# Designing a minibinder against the cysteine desulfuration protein SufE

An arginine, with its long reach and positive charge, was the most distinctive residue of the binding site on SufE, a cysteine desulfuration protein from Alphaproteobacteria. The site also included a partly hydrophobic helix and a loop rich in glycine.

Target sequence: MRSIEDYMASLADRLGPGCGSGGPVIALMEMAGELPEMDPALKTEDALFHGCQSRVWLTLGFDPDARTVRVIADSDARIMRGLLSIAVNLYDGRSADEVASIPPDRLREAGMIELLAPSRANGFYRLLKHIHGYGAALAAERAELS

Starting minibinder, 80 residues: PPFFVRLINAYSDLNSEDKADVRIALRRVIKELISSENSEDNRLFYKMFKKLVKEEGEEELEKILKSKDFKELKKIVEAQ

Here is the predicted structure of the unmutated complex.
């Protein structure tokens, strides 16, 4: 599993100041191809994440054998699929404690909001807060039982 | 080819939310082009963007066409 530090460094290379003004948007469109297609059986009304203008499906779970959070996501919008690739790389396959340690502000500090229209950025950060909150709640439950 | 070619070529296939993000990027590209001395890129962007506005017929693209920055780019292209 790639470390958060390694992933954030690779992300900064693709979206950072060296890319020019149009480069970050192009990079997000390319990253859309890195997001696995969600199993159509999972694209249910219950999986719809509300708060984005584009359709976003999100399934959160916990693998008790691996003790990891599962994040499965998809969208009908290319740039949103690129953003979801970031969300999956940040949180999928990590322990609840690791997810809890990665607040969405780490991306905000990297300046990613400045790349996007405000409504798009706000919708994406709502999704990240939702995923982070899921992991944080699991981590809090485990701390109570120890 | 310059990266803005890919932005312009992708535009028509995008949904409205993605188009809004690309329009922000295109406005920034115009500002960079004004500062550049690359006449070939300036002429190419001017040609491609005008074609895009005509083909799409969108009010939001018309606003970019009528912007101060685009009018400045037009003057630069016409002087080259």
């Amino acid at each position: 599993m790639r470390s958060i530090e390694d992933y954030m460094a690779s992300l900064a290379d693709r979206l950072g100041p060296g890319c020019g003004s149009g480069g970050p948007v192009i990079a997000l469109m390319e990253m859309a191809g890195e997001l696995p297609e969600m199993d159509p059986a999972l694209k249910t009304e219950d999986a719809l994440f509300h708060g984005c203008q584009s359709r976003v499906w999100l399934t959160l779970g916990f693998d008790p054998d691996a003790r990891t959070v599962r994040v499965i996501a998809d969208s009908d919008a290319r740039i949103m699929r690129g953003l979801l690739s970031i969300a999956v790389n940040l949180y999928d396959g990590r322990s609840a404690d690791e997810v809890a340690s990665i607040p969405p502000d780490r991306l905000r500090e990297a300046g990613m909001i400045e790349l996007l229209a405000p409504s798009r950025a706000n919708g994406f950060y709502r999704l990240l807060k939702h995923i982070h909150g899921y992991g944080a709640a699991l981590a809090a439950e485990r701390a109570e039982l120890s | 080819p310059p990266f803005f070619v890919r932005l312009i070529n992708a535009y028509s296939d995008l949904n409205s939310e993605d188009k809004a993000d690309v329009r922000i990027a295109l406005r920034r590209v115009i500002k960079e082009l004004i500062s550049s001395e690359n006449s070939e890129d300036n002429r190419l962007f001017y040609k491609m963007f005008k074609k895009l506005v005509k083909e799409e017929g969108e009010e939001e693209l018309e606003k970019i066409l009528k912007s101060k920055d685009f009018k400045e780019l037009k003057k630069i292209v016409e002087a080259q």

All structures and effects on binding were computed rather than measured.

In the starting model, that arginine, target Arg120, formed salt bridges with Glu17, Asp18 and Asp21 on the binder's second helix. Farther along this helix, Glu32 hydrogen-bonded to target Ser21. The binder's first helix laid Phe3, Arg6, Leu7 and Ala10 against the target stretch from Gly22 to Glu30. Each mutant was made from, and compared with, the running best, initially the starting binder.

1. Against the target, leucine 7 to methionine made for a worse predicted binder. In the first helix, Leu7 had rested against target Gly22, Val25 and Ile26, whereas methionine kept only Ile26. A branched side chain probably filled this nonpolar patch better than a slender, flexible one.

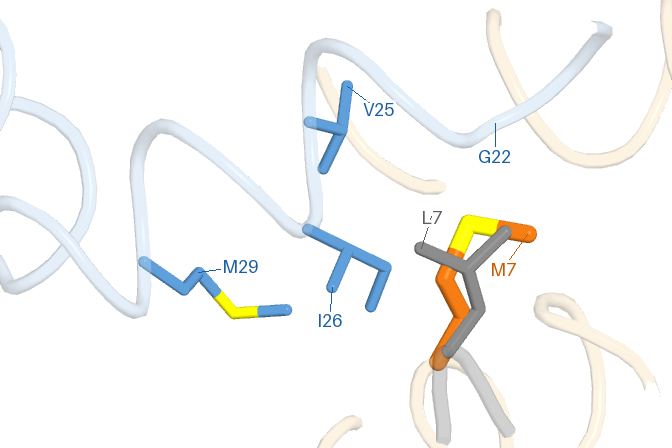
Leucine 7 to methionine, with the old side chain gray, the new one orange, and target Gly22, Val25, Ile26 and Met29 blue. These views use one predicted model apiece and draw its polar contacts as dashes; the discussion ignores those that don't recur across predictions.

2. Introducing alanine 20 to phenylalanine into the binder decreased its predicted affinity. Ala20, in the second helix, had only grazed target Ala117, while the ring lay against target Ser119. Despite new hydrogen bonds nearby, binder Glu17 lost its salt bridge to target Arg120 and binder Asp21 its bond to the Ala117 backbone, suggesting that the ring disturbed its neighbours.

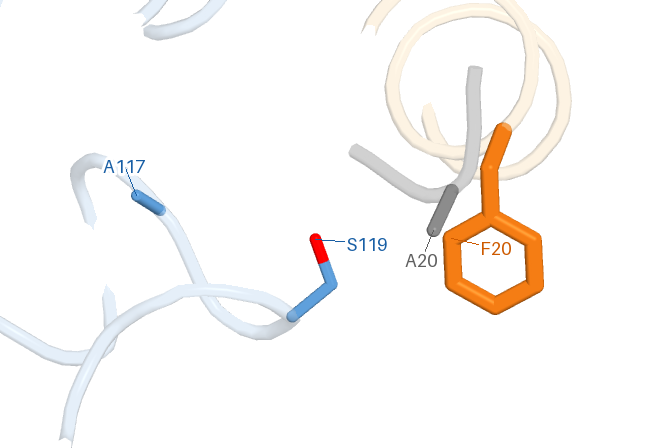
Alanine 20 to phenylalanine, with target Ala117 and Ser119.

3. If alanine 20 was changed to isoleucine, binding was expected to stay about the same. Like alanine, isoleucine only brushed target Ala117, and the sole addition was a contact between binder Asn15 and target Ala77. A larger residue could evidently fit here without contributing much, and alanine was retained.

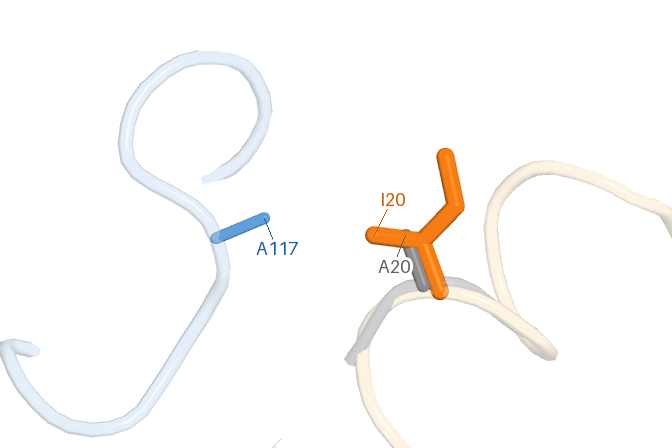
Alanine 20 to isoleucine, beside target Ala117.

4. Arginine 6 to lysine made for an essentially unchanged binder in the prediction. Lysine preserved the salt bridge from the first helix to target Glu30 but gave up contact with target Ile26. The charge appeared to matter more than that contact, and the running best kept its arginine.

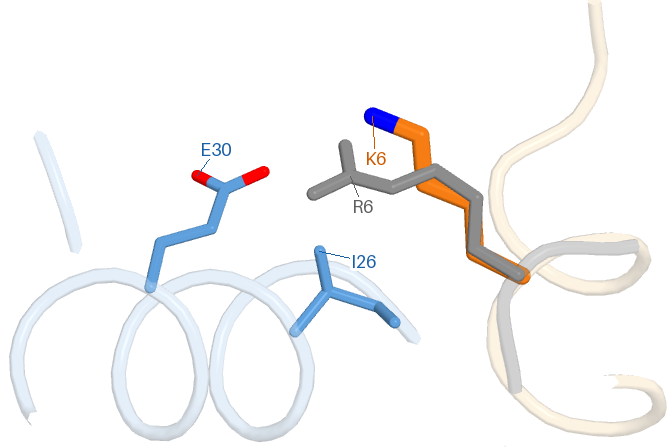
Arginine 6 to lysine, with target Ile26 and Glu30.

5. Introducing aspartate 21 to threonine greatly decreased the computed affinity. From the second helix, Asp21 had touched target Leu116, hydrogen-bonded to the Ala117 backbone and paired with Arg120. The mutant could not be placed reliably on the target, so its contacts were unknown, but neutral threonine could not have supplied the salt bridge.

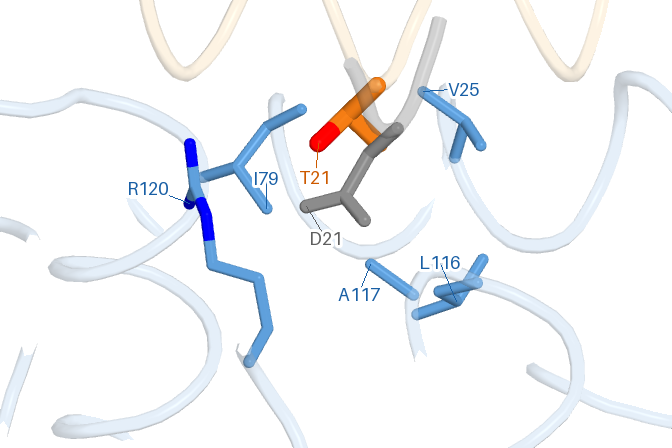
Aspartate 21 to threonine, with target Ile79, Leu116, Ala117 and Arg120.

6. If glutamate 17 was changed to glycine, binding was predicted to weaken. Near the start of the second helix, Glu17 had hydrogen-bonded to the backbone and side chain of target Ser54 while pairing with Arg120. Glycine, with no side chain to span these partners, kept only a faint contact with the arginine.

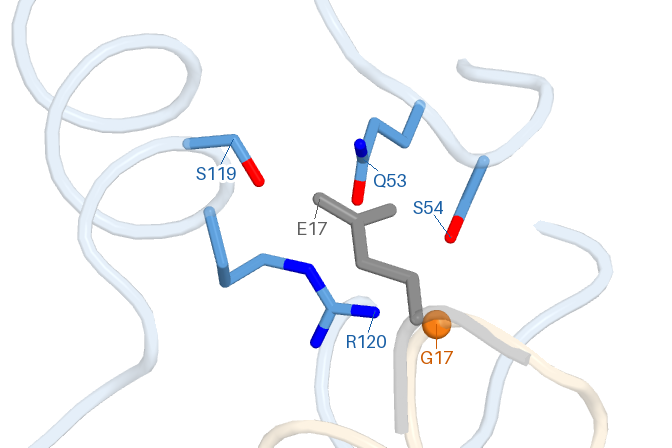
Glutamate 17 to glycine, with target Gln53, Ser54, Ser119 and Arg120.

7. Against the target, arginine 6 to isoleucine made for a worse modelled binder. Isoleucine still met target Ile26 but lost the salt bridge to Glu30. Other contacts shifted too, with binder Asp21 and Ile24 letting go of target Ala117. Together with the lysine mutant, this suggested that position 6 needed a positive charge.

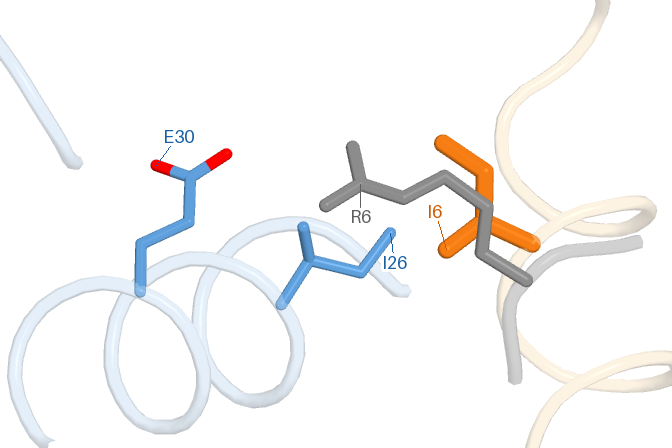
Arginine 6 to isoleucine, with target Ile26 and Glu30.

8. Introducing asparagine 15 to valine together with valine 22 to isoleucine increased the predicted affinity. In the loop between the binder's first two helices, position 15 exchanged a hydrogen bond to target Ser54 for nonpolar contact with Ala77. In the second helix, Val22 had scarcely reached target Val25 and Ile79, whereas the longer isoleucine settled against Met29 and Ile79. Better hydrophobic packing was a plausible cause, though neither mutation was tested alone. The double mutant became the running best.

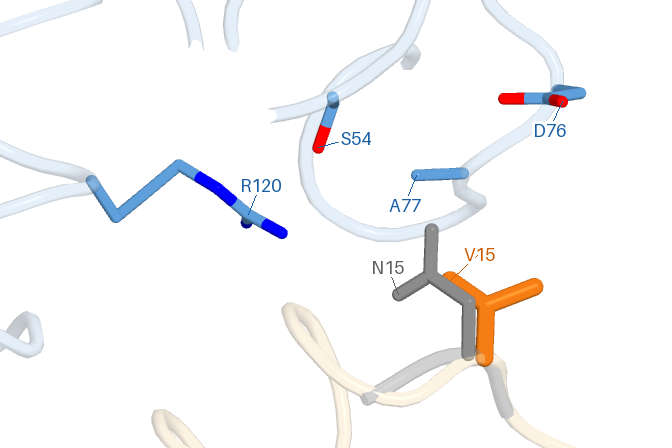
Asparagine 15 to valine, with target Ser54, Asp76, Ala77 and Arg120.

9. If valine 29 to isoleucine and glutamate 32 to lysine were introduced together, binding was expected to weaken sharply. Both positions faced the target's glycine-rich loop from the second helix. Isoleucine firmed up a marginal contact with target Gly22, but lysine lost the glutamate's hydrogen bonds to the backbone and side chain of target Ser21. Binder Phe3 and Arg6 also shed contacts. The charge reversal was a likely culprit, although the two effects could not be separated.

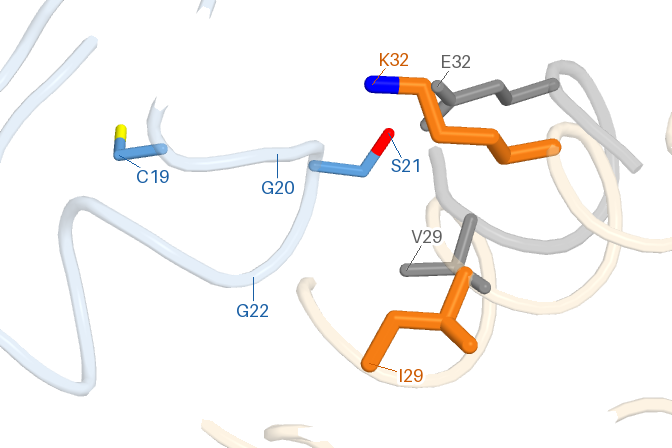
Valine 29 to isoleucine and glutamate 32 to lysine, with target Cys19, Gly20, Ser21 and Gly22.

10. Glutamate 17 to serine made for a worse predicted binder. Serine hydrogen-bonded to target Arg120 through its own backbone, but the salt bridge and the bonds to target Ser54 were gone. A short, neutral side chain was apparently no substitute for the carboxylate, even though it was polar.

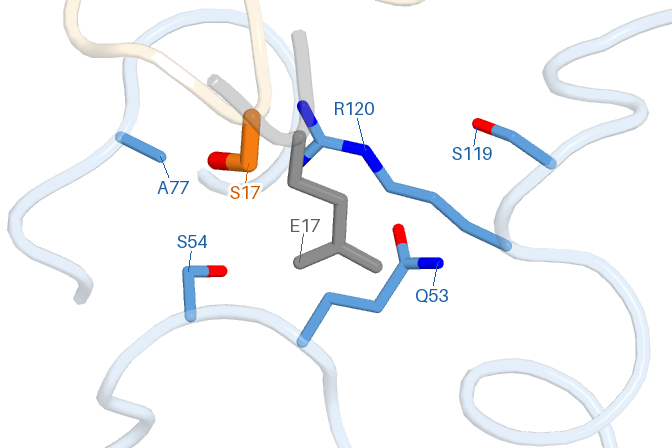
Glutamate 17 to serine, with target Gln53, Ser54, Ala77 and Arg120.

11. Introducing alanine 20 to glutamate decreased the modelled affinity. Where alanine had skimmed target Ala117, glutamate leaned on Ser119. Binder Asp21 lost its contact with target Leu116 and its bond to the Ala117 backbone, and binder Ile24 also left Ala117. Phenylalanine had likewise reached Ser119 and cost that backbone bond, while the tolerated isoleucine had done neither, which pointed to a shared cause.

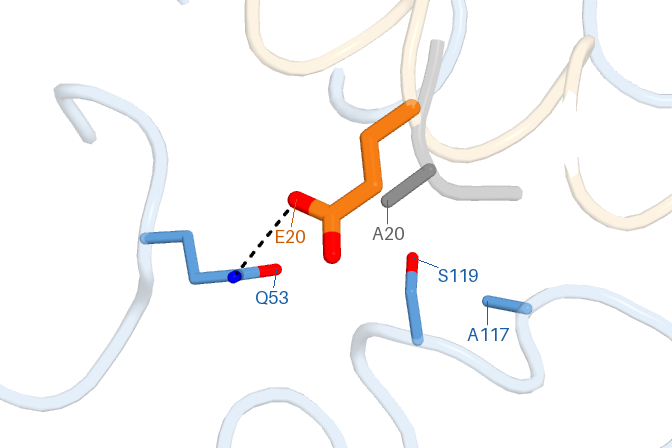
Alanine 20 to glutamate, with target Gln53, Ala117 and Ser119.

12. If glutamate 17 was changed to histidine, binding was predicted to weaken greatly. The hydrogen bonds and salt bridge gave way to glancing contacts with target Gln53, Ser54 and Arg120, and binder Asp21 lost its hold on target Leu116 and Ala117. This added disruption may explain why the ring cost more than glycine or serine had.

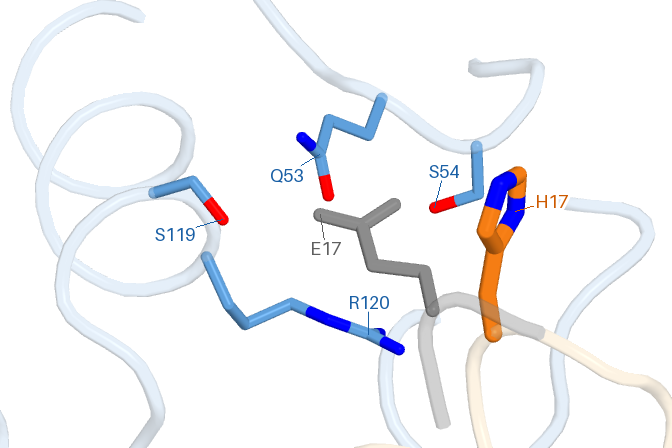
Glutamate 17 to histidine, with target Gln53, Ser54, Ser119 and Arg120.

13. Against the target, phenylalanine 3 to asparagine made for a better computed binder. Early in the first helix, the ring had lain over target Cys19, Gly22 and Gly23. Asparagine instead hydrogen-bonded to the backbone of target Cys19 and Ser21 and touched Ile26. Glycine-rich loops leave their backbone accessible, which probably suited a small amide. Elsewhere, binder Asp21 gained bonds to target Ser119 and binder Ile24 reached target Pro118, while some other packing was lost. This mutant became the running best.

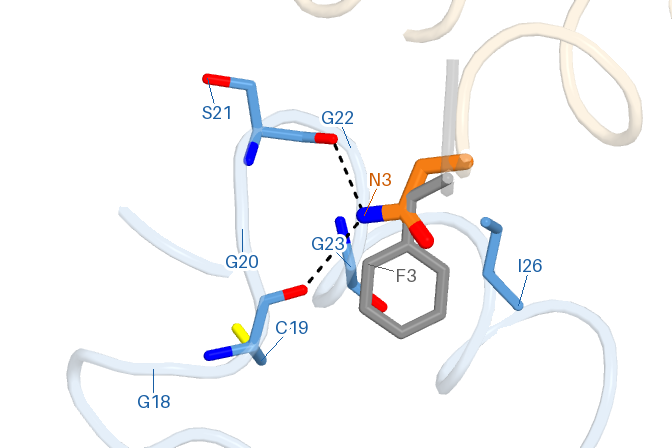
Phenylalanine 3 to asparagine, with target Cys19, Ser21, Gly22, Gly23 and Ile26.

14. Introducing glutamate 32 to methionine sharply decreased the predicted affinity. Glu32 had hydrogen-bonded to target Ser21, a role for which methionine is poorly equipped. No dependable bound structure emerged, but this single mutation supported the suspicion that losing the glutamate had harmed the earlier mutant carrying lysine here.

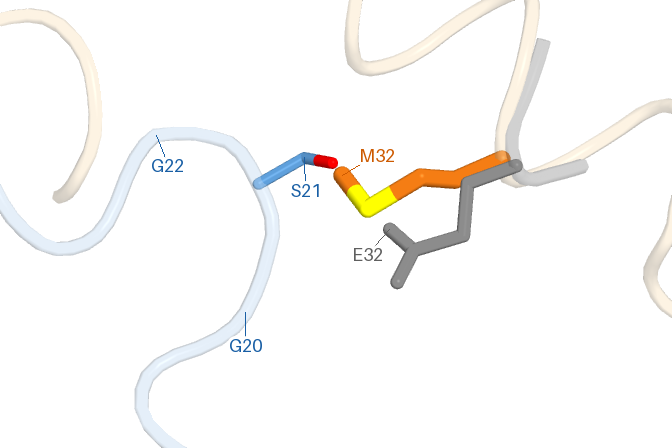
Glutamate 32 to methionine, laid onto the earlier design's pose, with target Gly20, Ser21 and Gly22.

15. If leucine 7 was changed to asparagine, binding was expected to become far weaker. Leu7 had covered target Val25 and Ile26, and the mutant's position on the target was uncertain. Although close to leucine in size, a polar amide would presumably have found nothing to bond with on those hydrocarbon side chains.

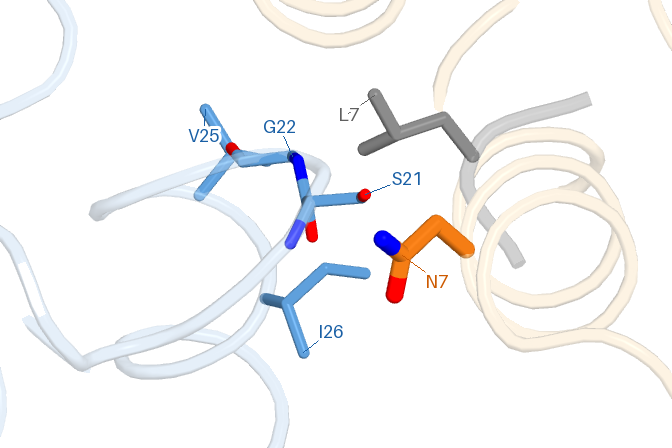
Leucine 7 to asparagine, with target Ser21, Gly22, Val25 and Ile26.

16. Leucine 7 to methionine, now introduced into the updated running best, made for a far worse predicted binder. Leucine's fit against target Val25 and Ile26 again seemed to depend on shape as well as hydrophobicity. With no trustworthy model of the complex, contacts could not explain why the penalty was larger than in the first mutant.

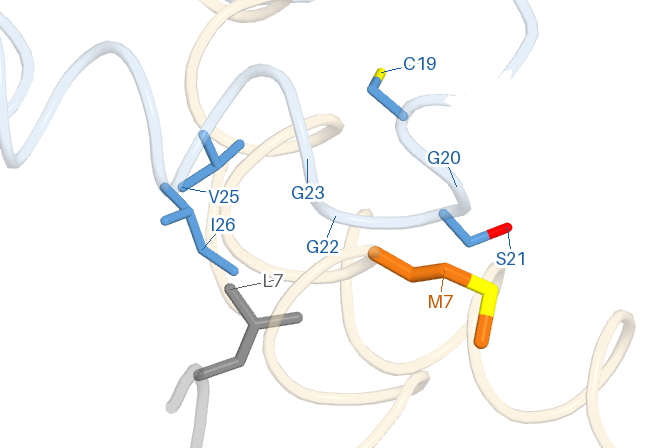
Leucine 7 to methionine, laid onto the earlier design's pose, with target Gly22, Val25 and Ile26.

17. Introducing serine 16 to glutamate increased the computed affinity. At the start of the second helix, neither residue made lasting contact with the target. Its neighbour Glu17, however, regained hydrogen bonds to target Ser54, and binder Asn3 met target Gly22, while the contacts with target Ser119 and Pro118 lapsed. The benefit was presumably indirect, perhaps because glutamate stabilizes the first turn of a helix. This mutant became the running best.

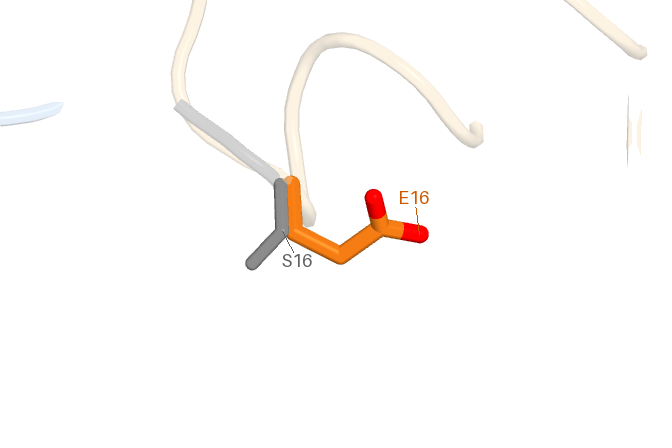
Serine 16 to glutamate, with no target residue near enough to be drawn.

18. If glutamate 17 was changed to threonine, binding was predicted to weaken severely. In the running best, Glu17 had lain against target Gln53, hydrogen-bonded to Ser54 and held Arg120 through both its backbone and its charge. The mutant gave no reliable binding arrangement. Like every other replacement here, threonine lacked the carboxylate that seemed to tie these partners together.

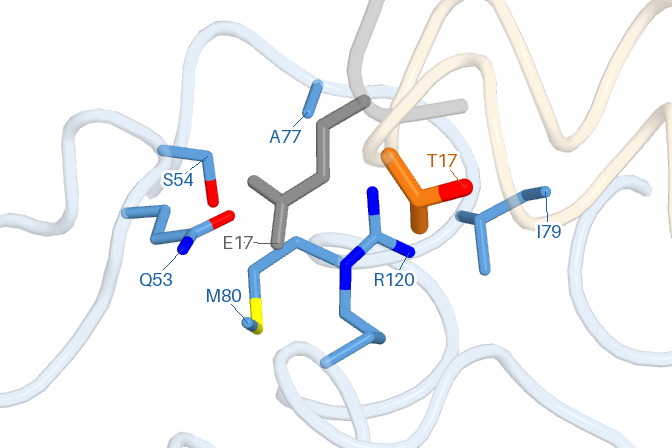
Glutamate 17 to threonine, laid onto the earlier design's pose, with target Gln53, Ser54 and Arg120.

The best design overall carried phenylalanine 3 to asparagine, asparagine 15 to valine, serine 16 to glutamate and valine 22 to isoleucine. It was predicted to bind far better than the starting binder, and its interface was modelled with confidence.

Final sequence: PPNFVRLINAYSDLVEEDKADIRIALRRVIKELISSENSEDNRLFYKMFKKLVKEEGEEELEKILKSKDFKELKKIVEAQ

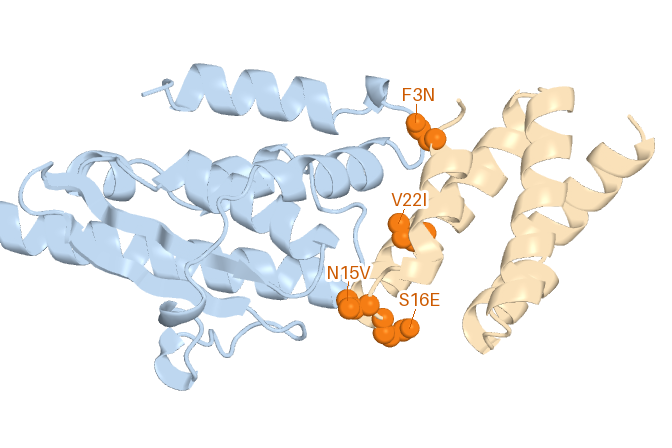
The whole final complex, with the target pale blue, the binder pale orange, and the side chains that differ from the start as orange spheres.

The predictions favored a binder that surrounded target Arg120 with acidic side chains: glutamate at 17, which also bonded to target Ser54, and aspartates at 18 and 21, which also bonded to target backbone. The case for Asp18 rested on contacts alone, since it was never mutated. At the target's glycine-rich loop, they favored hydrogen-bonding partners, namely binder Asn3 and Glu32. Between these polar regions, they favored leucine at 7 against target Val25 and Ile26, and arginine or lysine at 6 opposite target Glu30. Binder Val15 and Ile22, favored as a pair, added nonpolar contact with target Ala77 and Met29, while glutamate at 16 helped from outside the interface.

The changes to avoid, by the same predictions, were removing the acid at binder position 17, 21 or 32, losing the positive charge at 6, exchanging Leu7 for methionine or asparagine, and placing phenylalanine or glutamate at 20, where alanine was sufficient.